# Shaping a nanobody against a Sphingomonas TonB domain protein

An arginine sits on a loop at the edge of an otherwise helical site, offering a binder both a positive charge and a long side chain to rest against. It belongs to the target, a TonB C-terminal domain-containing protein from Sphingomonas. The binder is a nanobody, whose three variable loops are called CDR1, CDR2 and CDR3.

Target sequence: MTLLTLLTLVQAMPLVPTPVPAAPPIARSPIDWAALPPLPYRRTPQPTTSMVNFVVTELRRNECPRPMPVMGRTQLQVDVAVLIGEDDLVRATIPRAIGCPTVEQYGAGLVVSFARGNLMPHFVKGGSWYRASLRFDWTE

Starting nanobody: QLQLVESGGGLVQAGGSMRLSCAASGSISDYAMGWHRQAPGKQRELVAAIWFSLTRYDDSVKGRFTISRDNTKNTVYLQMNSLKVEDTAVYYCARAENLGADPDYWGQGTQVTVSS

Computed backbone of the complex, before any changes:
């Protein structure tokens, strides 16, 4: 049996659908957050009072780590890595771990919502990763 | 205009199970979806909500009800187990921009009646 015979049979008789290419192998690598360019919003979003209240409630309910207040004010930053396709649509989000999975996922959802119809026109072949940073600010 | 259509309601004995479905006429994948219920003479209350991988349950149903979604079918489900007479209500499907926002679309409702 020659190597050529095996190659011919494999190419001539595909019995299963062509597999979708595997996701990039970077899923296990740490994200270099400082290297990500900021997500190019057309109008920079701000969390509403109801969004801040949701985050505060979740931090309390889940006993998550909380930032130290400064002069009675607390600020929490949630970073989200965002893959924008060539069509300017959000294709993936990866929230930065802050010890509070529910708040991390909430931030990722807000980024999708804020980006909808709100990105500067931008072409990058193959899509590109950005950093979206959310700041939740409240008085204690 | 988004349309939401509930189905799967009916009569069930206490301790039984039922699954509600909510079919949306458009994509729901980026939106918070919820089930609300209204018993006779009571105000409508949130029962369960889902947004991306986040879920929320009213304490009275936690551990008994499960919300899920199939974005490829634009459908939301409510699996209700260990049903009690106090679960009797009209169940409404709703959409909101995010968890914690007021709903902007509602279905017509489906009756769930739990008999003792």

All structures and outcomes here are a prediction model's judgments, not laboratory measurements. Residues are numbered sequentially along each chain, without an antibody numbering scheme.

In the starting complex, that arginine, target R116, meets binder D30 and Y31 from CDR1 and E97 from CDR3. CDR2 lies along the target's helical stretch from T102 to V112, while CDR3 also reaches target F54 and L110. Each mutant is made from the parent, meaning the best design so far, and is compared with it.

## Contacts with the helices

The first mutant carries L99M, replacing a CDR3 leucine that rests against target F54. By the model, it is about as likely to bind as the parent, so leucine stays. Methionine keeps the F54 contact, and its backbone forms a hydrogen bond to target Y106. The two hydrophobic side chains are similar in size and probably do much the same job.

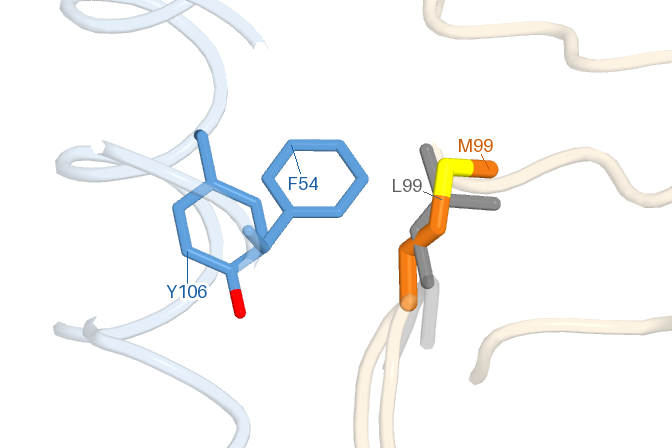
L99M beside target F54 and Y106, with the old side chain in gray, the new one in orange and target residues in blue. Throughout, dashed lines are the polar contacts of just the one model drawn; the text goes by what most predictions agree on, which may be fewer bonds.

S53A removes the hydroxyl from a CDR2 serine that hydrogen-bonds to target Q105. The predicted chance of binding is essentially unchanged, and the parent is retained. Alanine only grazes Q105, which suggests that the bond adds little. Polar groups can often bond to water about as well as to each other.

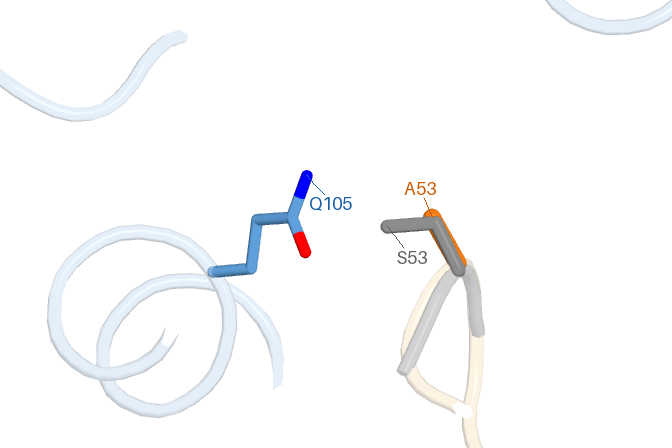
Binder mutation S53A with target Q105.

## CDR1 and the loop arginine

D30E lengthens an acidic side chain by one methylene group. The original aspartate touches target V112 and forms a salt bridge with target R116. The model finds this mutant more likely to bind, and it becomes the parent. Glutamate preserves those contacts and adds a backbone hydrogen bond to R116. Its extra reach may let the charges pair while the backbone settles into a better position.

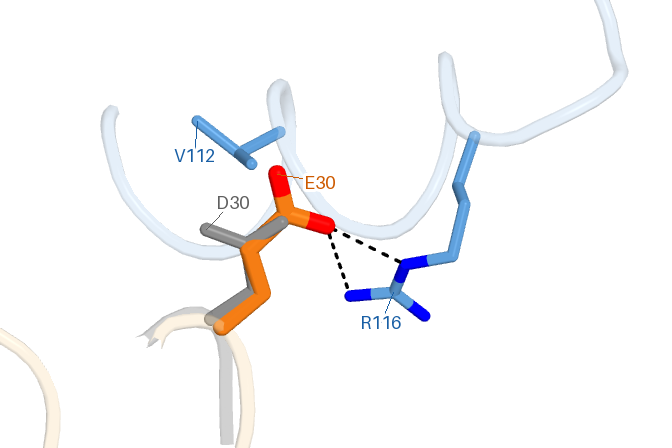
Binder mutation D30E with target V112 and R116.

E30G removes the side chain that now meets target V112 and R116. Binding becomes far less likely in the model, so glutamate stays. The pose shifts, and glycine keeps only the backbone hydrogen bond to R116. That bond alone appears insufficient without the salt bridge and packing, and glycine may also loosen the loop.

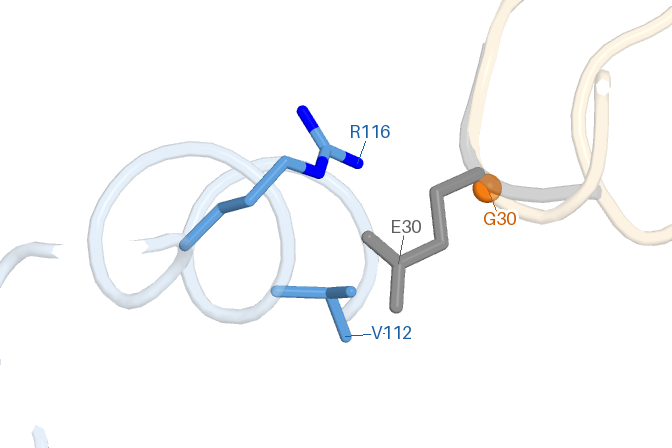
Binder mutation E30G with target V112 and R116.

E30K puts a long, positive side chain in place of the same glutamate, next to target V112 and R116. This mutant is predicted to be far less likely to bind and is dropped. The model cannot place it on the target with confidence, so there are no new contacts to read. Repulsion from R116 is a plausible cause, and together these variants point to a preference for an acid at binder position 30.

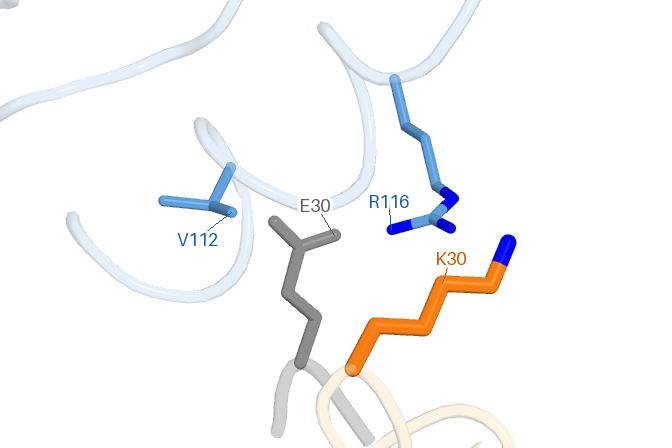
Binder mutation E30K with target V112 and R116.

## CDR3 and the hydrophobic patch

N98V/L99I changes neighboring CDR3 residues: the asparagine lies against target L110, while the leucine touches target F54 and, in this parent, makes a backbone hydrogen bond to target Y106. The model rates the double mutant far more likely to bind, and both mutations are carried forward. V98 contacts target M51 as well as L110, and I99 nestles against target F54 and Y106, though without the backbone bond. Valine and isoleucine are nonpolar and branch close to the backbone, so they may both match this oily surface and steady the loop. Because they arrive together, neither can take the credit alone.

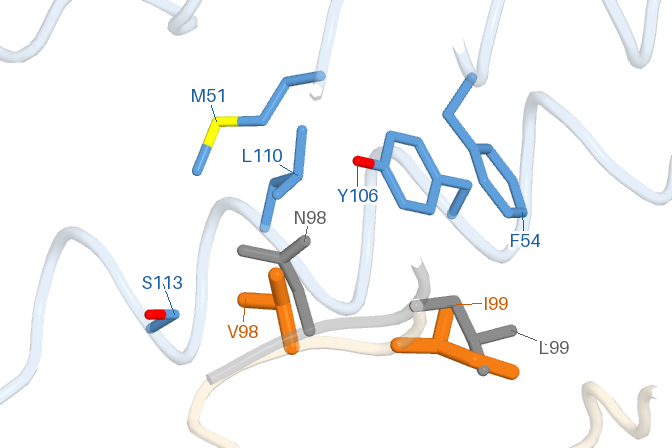
Binder mutations N98V/L99I with target M51, F54, Y106, L110 and S113.

## CDR2 across the helical face

R56N shortens and neutralizes an arginine with mixed surroundings: it leans on target F54 and forms a salt bridge with target E58, but also sits near the positive target R61. According to the model, the mutant is less likely to bind, and arginine is kept. Asparagine only brushes F54 and R61, while binder I99 gains a backbone hydrogen bond to target Y106. The lost contacts may outweigh any relief from charge repulsion.

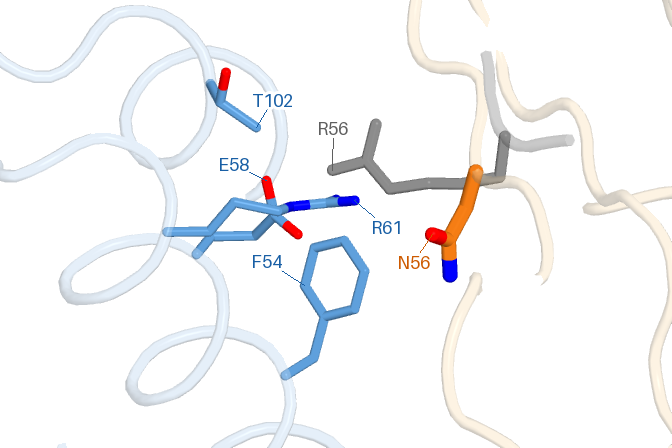
Binder mutation R56N with target F54, E58, R61 and T102.

W51I exchanges a binder tryptophan, whose broad ring covers target Y106, G109 and L110, for a compact branched side chain. The modelled likelihood of binding falls, and the parent stands. In a shifted pose, I51 contacts target F54 and Y106. Binder S29 gains a hydrogen bond to target R116, and binder F52 picks up target Y106 and L110. Meanwhile, binder E30 and F52 leave target V112, and binder Y31 leaves R116. The tryptophan's bulk probably helps set where the whole nanobody sits.

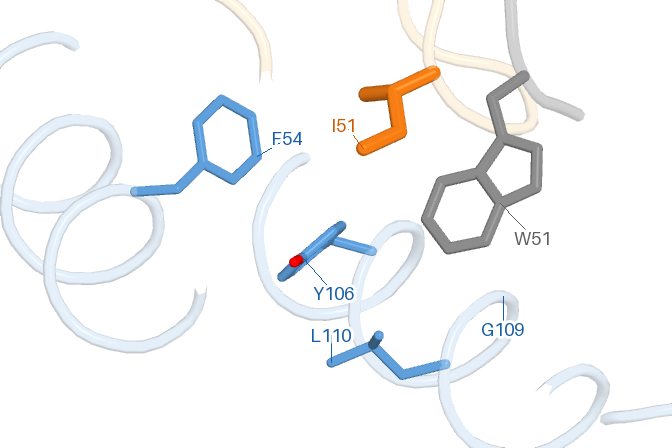
Binder mutation W51I with target F54, Y106, G109 and L110.

Next door, F52M replaces a ring lying over target G109 and V112 with a flexible chain. The result is far less likely to bind, by the model, and is set aside. Methionine touches the same residues, so the local contacts do not explain the drop. Elsewhere, binder E30 trades its packing on target V112 for packing on R116, binder Y31 loses R116, and binder S53 loses its bond to target Q105. Glycine leaves a shallow spot on a helix, and a flat, rigid ring may seat there in a way that supports the neighboring contacts.

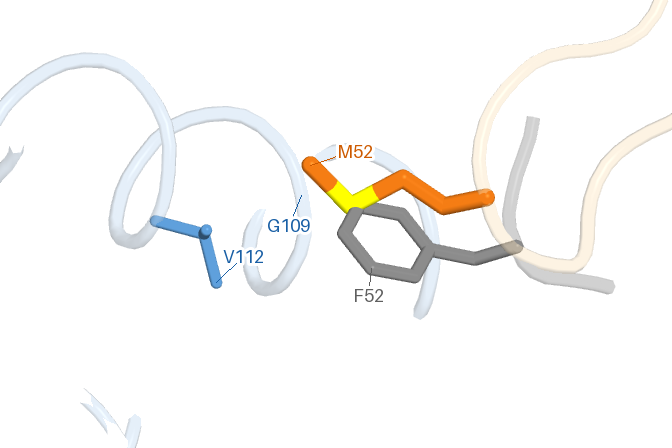
Binder mutation F52M with target G109 and V112.

R56Y substitutes an aromatic residue for the arginine that touches target F54, pairs with E58 and lies near R61. The model judges binding far less likely, so the parent is unchanged. Tyrosine keeps the F54 contact and hydrogen-bonds to R61, which also gains a backbone hydrogen bond from binder Y57 and a salt bridge from binder D59. However, binder E30 loses target V112, binder E97 loses a hydrogen bond to target S113, and binder I99 swaps its packing on target Y106 for a backbone bond. New bonds at one edge seem to come at the expense of the fit elsewhere.

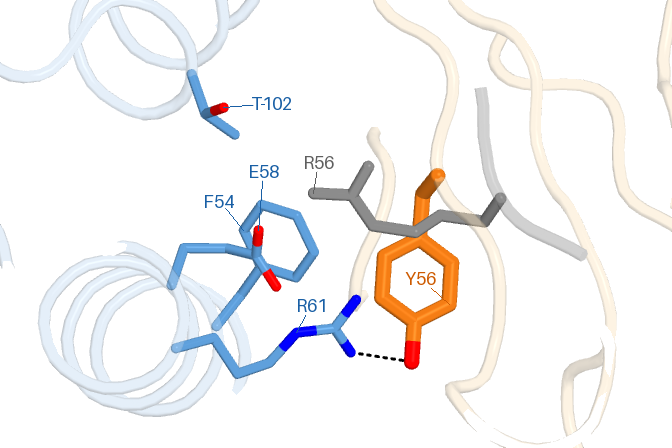
Binder mutation R56Y with target F54, E58, R61 and T102.

L54S places a small polar residue where the binder's leucine fits against target T102, Q105 and Y106. Predicted binding becomes far less likely, and leucine remains. No reliable pose emerges for the mutant. Serine presumably cannot fill the space or shield this surface from water as leucine does.

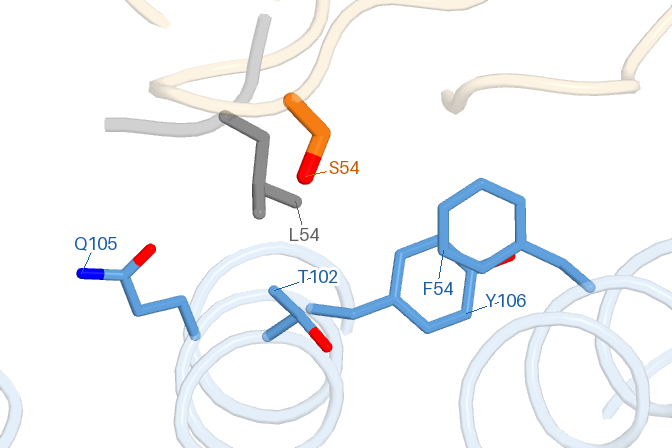
Binder mutation L54S with target F54, T102, Q105 and Y106.

## CDR2 and CDR3, from center to rim

W51L/E97R alters both loops. The tryptophan spans target Y106, G109 and L110, while the glutamate hydrogen-bonds to target S113 and forms a salt bridge with R116. In the model's view, this mutant is far less likely to bind, and neither mutation is kept. Its position on the target is uncertain. Losing the large ring and placing a positive charge near R116 could each hurt, but this mutant cannot separate the effects.

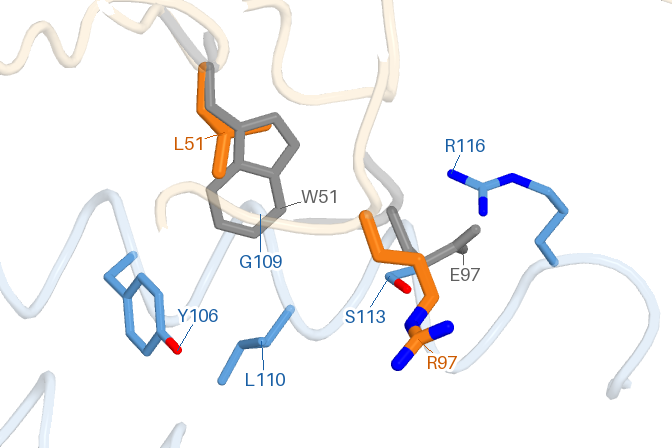
The W51L/E97R mutant laid onto the parent's pose, with target Y106, G109, L110, S113 and R116.

A101D introduces an acid at a CDR3 position where alanine has no consistent contact with the target. The mutant comes out of the model more likely to bind and takes over as parent. Aspartate hydrogen-bonds to target S50, and binder V98 gains contact with target Y106. A short hydrogen-bond acceptor may fasten this edge of the loop and help its hydrophobic neighbors settle.

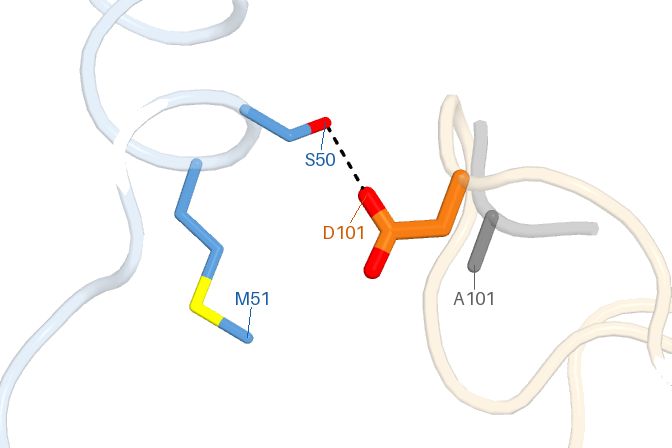
Binder mutation A101D with target S50 and M51.

D101Y replaces that aspartate, the partner of target S50, with a large neutral ring. The computed chance of binding drops sharply, so aspartate is retained. Tyrosine instead hydrogen-bonds to target T48 and rests on target M51. These contacts apparently do not make up for a short acid that meets S50.

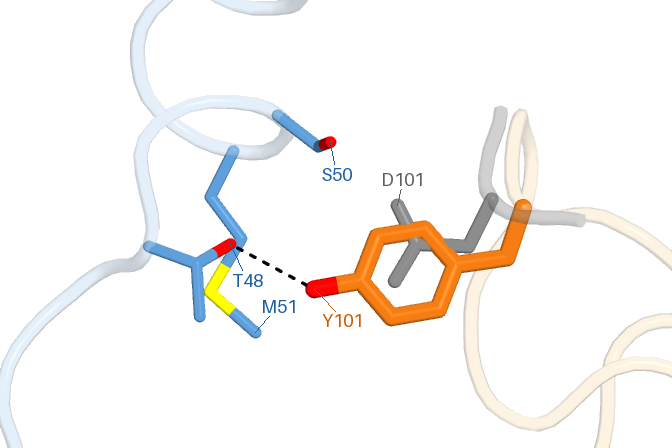
Binder mutation D101Y with target T48, S50 and M51.

R56I returns to the CDR2 arginine, which in the current parent only skims target F54. The model considers this mutant less likely to bind, and it is not adopted. Isoleucine sits against F54, binder D59 forms a salt bridge with target R61, and binder I99 gains a backbone bond to target Y106. Across the site, binder E30 loses target V112 and its backbone bond to R116, and binder Y31 also loses R116. As with tyrosine, gains near R61 accompany losses in CDR1. Since this parent lacks the salt bridge to target E58, that bridge cannot fully explain the preference for arginine.

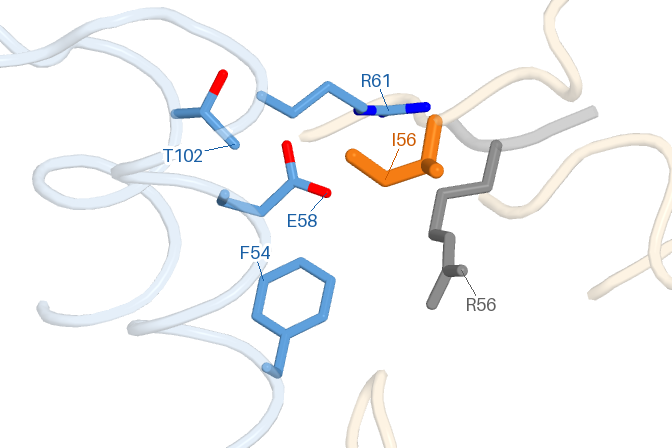
Binder mutation R56I with target F54, E58, R61 and T102.

W51L, now on its own, replaces the ring covering target Y106, G109 and L110. Binding is less likely by the model, and tryptophan stays. The nanobody takes a different pose, with leucine against target F54 and Y106, the same partners isoleucine finds. Hydrophobicity alone therefore seems insufficient here. The milder decline than with W51L/E97R suggests that E97R adds harm of its own, although the two mutants have different parents.

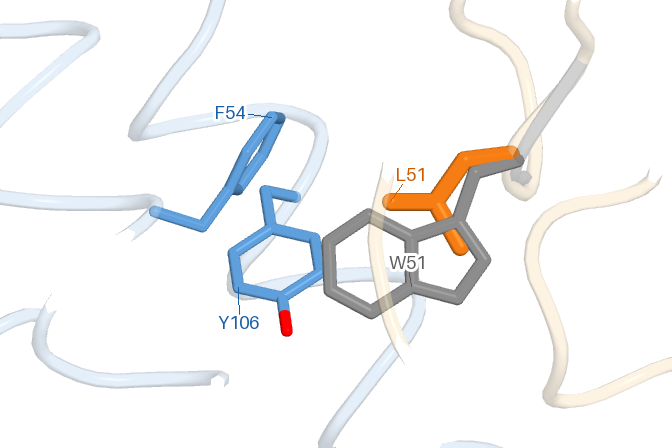
W51L with target F54 and Y106, showing the parent laid onto the mutant's pose.

D101R reverses the charge and extends the side chain that bonds to target S50. This leaves the mutant far less likely to bind in the model, and the parent holds. Arginine lies against target M51 without the S50 bond, and binder V98 moves from target Y106 to M51. Neutral tyrosine also fares badly, so excess size or loss of the acid's bond is a better shared explanation than positive charge.

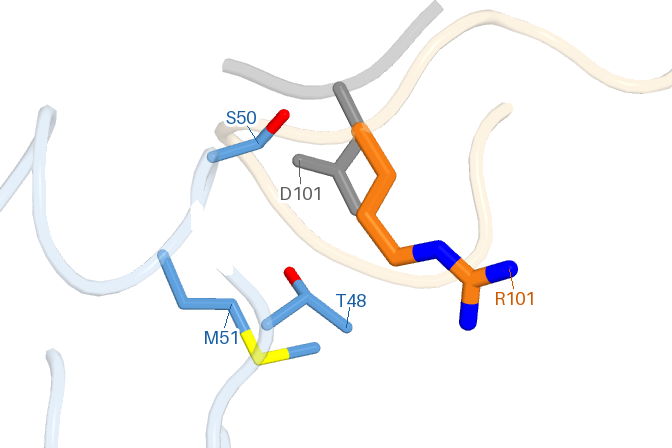
Binder mutation D101R with target T48, S50 and M51.

F52Y/G100P adds a hydroxyl to the ring over target G109 and V112, and puts proline in place of a CDR3 glycine that lightly contacts target S50 and F54. The model makes this pair far less likely to bind, and neither is carried forward. It yields no dependable arrangement of the complex. The hydroxyl might crowd the helix, or proline might forbid a backbone shape that glycine allows, but neither mutation is tested alone.

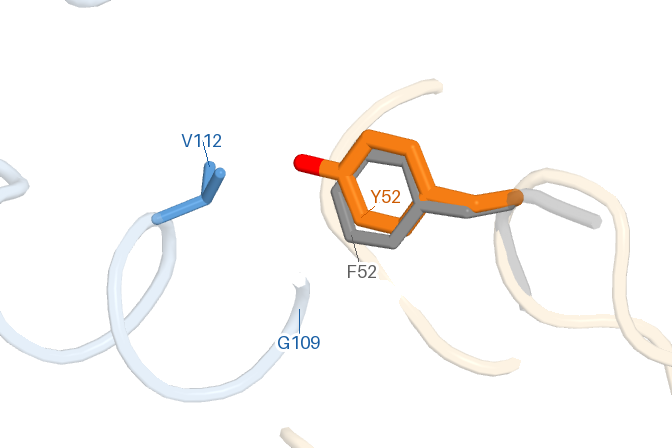
F52Y with target G109 and V112, showing the mutant laid onto the parent's pose.

## The interface as a whole

The best design of the series carries D30E/N98V/L99I/A101D. By the model, it is far more likely to bind than the starting nanobody, and its interface is predicted with confidence.

Final nanobody: QLQLVESGGGLVQAGGSMRLSCAASGSISEYAMGWHRQAPGKQRELVAAIWFSLTRYDDSVKGRFTISRDNTKNTVYLQMNSLKVEDTAVYYCARAEVIGDDPDYWGQGTQVTVSS

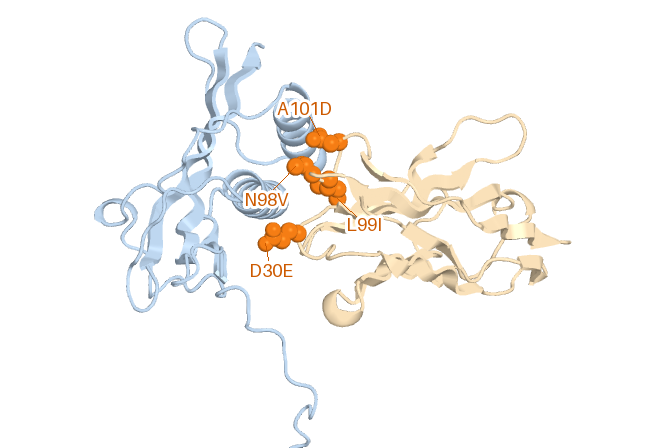
The final complex, with the target in pale blue, the binder in pale orange and side chains that differ from the start as orange spheres.

The predictions favor a closely fitted hydrophobic center with acids at its edges. In CDR2, that means a broad tryptophan at position 51 over target Y106, G109 and L110, phenylalanine at 52 over target G109 and V112, and leucine at 54 against target T102, Q105 and Y106. In CDR3, the branched pair V98 and I99 covers target F54, Y106 and L110.

At one edge, binder E30 and E97 pair with target R116 while binder Y31 lies against it. At another, the short acid D101 bonds to target S50. Arginine is favored over the alternatives tried at binder position 56, though its contacts do not fully show why, and position 53 accepts serine or alanine about equally.

The predictions argue against replacing the CDR2 aromatics at 51 and 52 with aliphatic chains, making position 54 small and polar, removing or reversing the charge at 30, or putting a bulky residue at 101. They also favor judging each mutation across the whole interface, since a new local bond can come with lost contacts in another loop.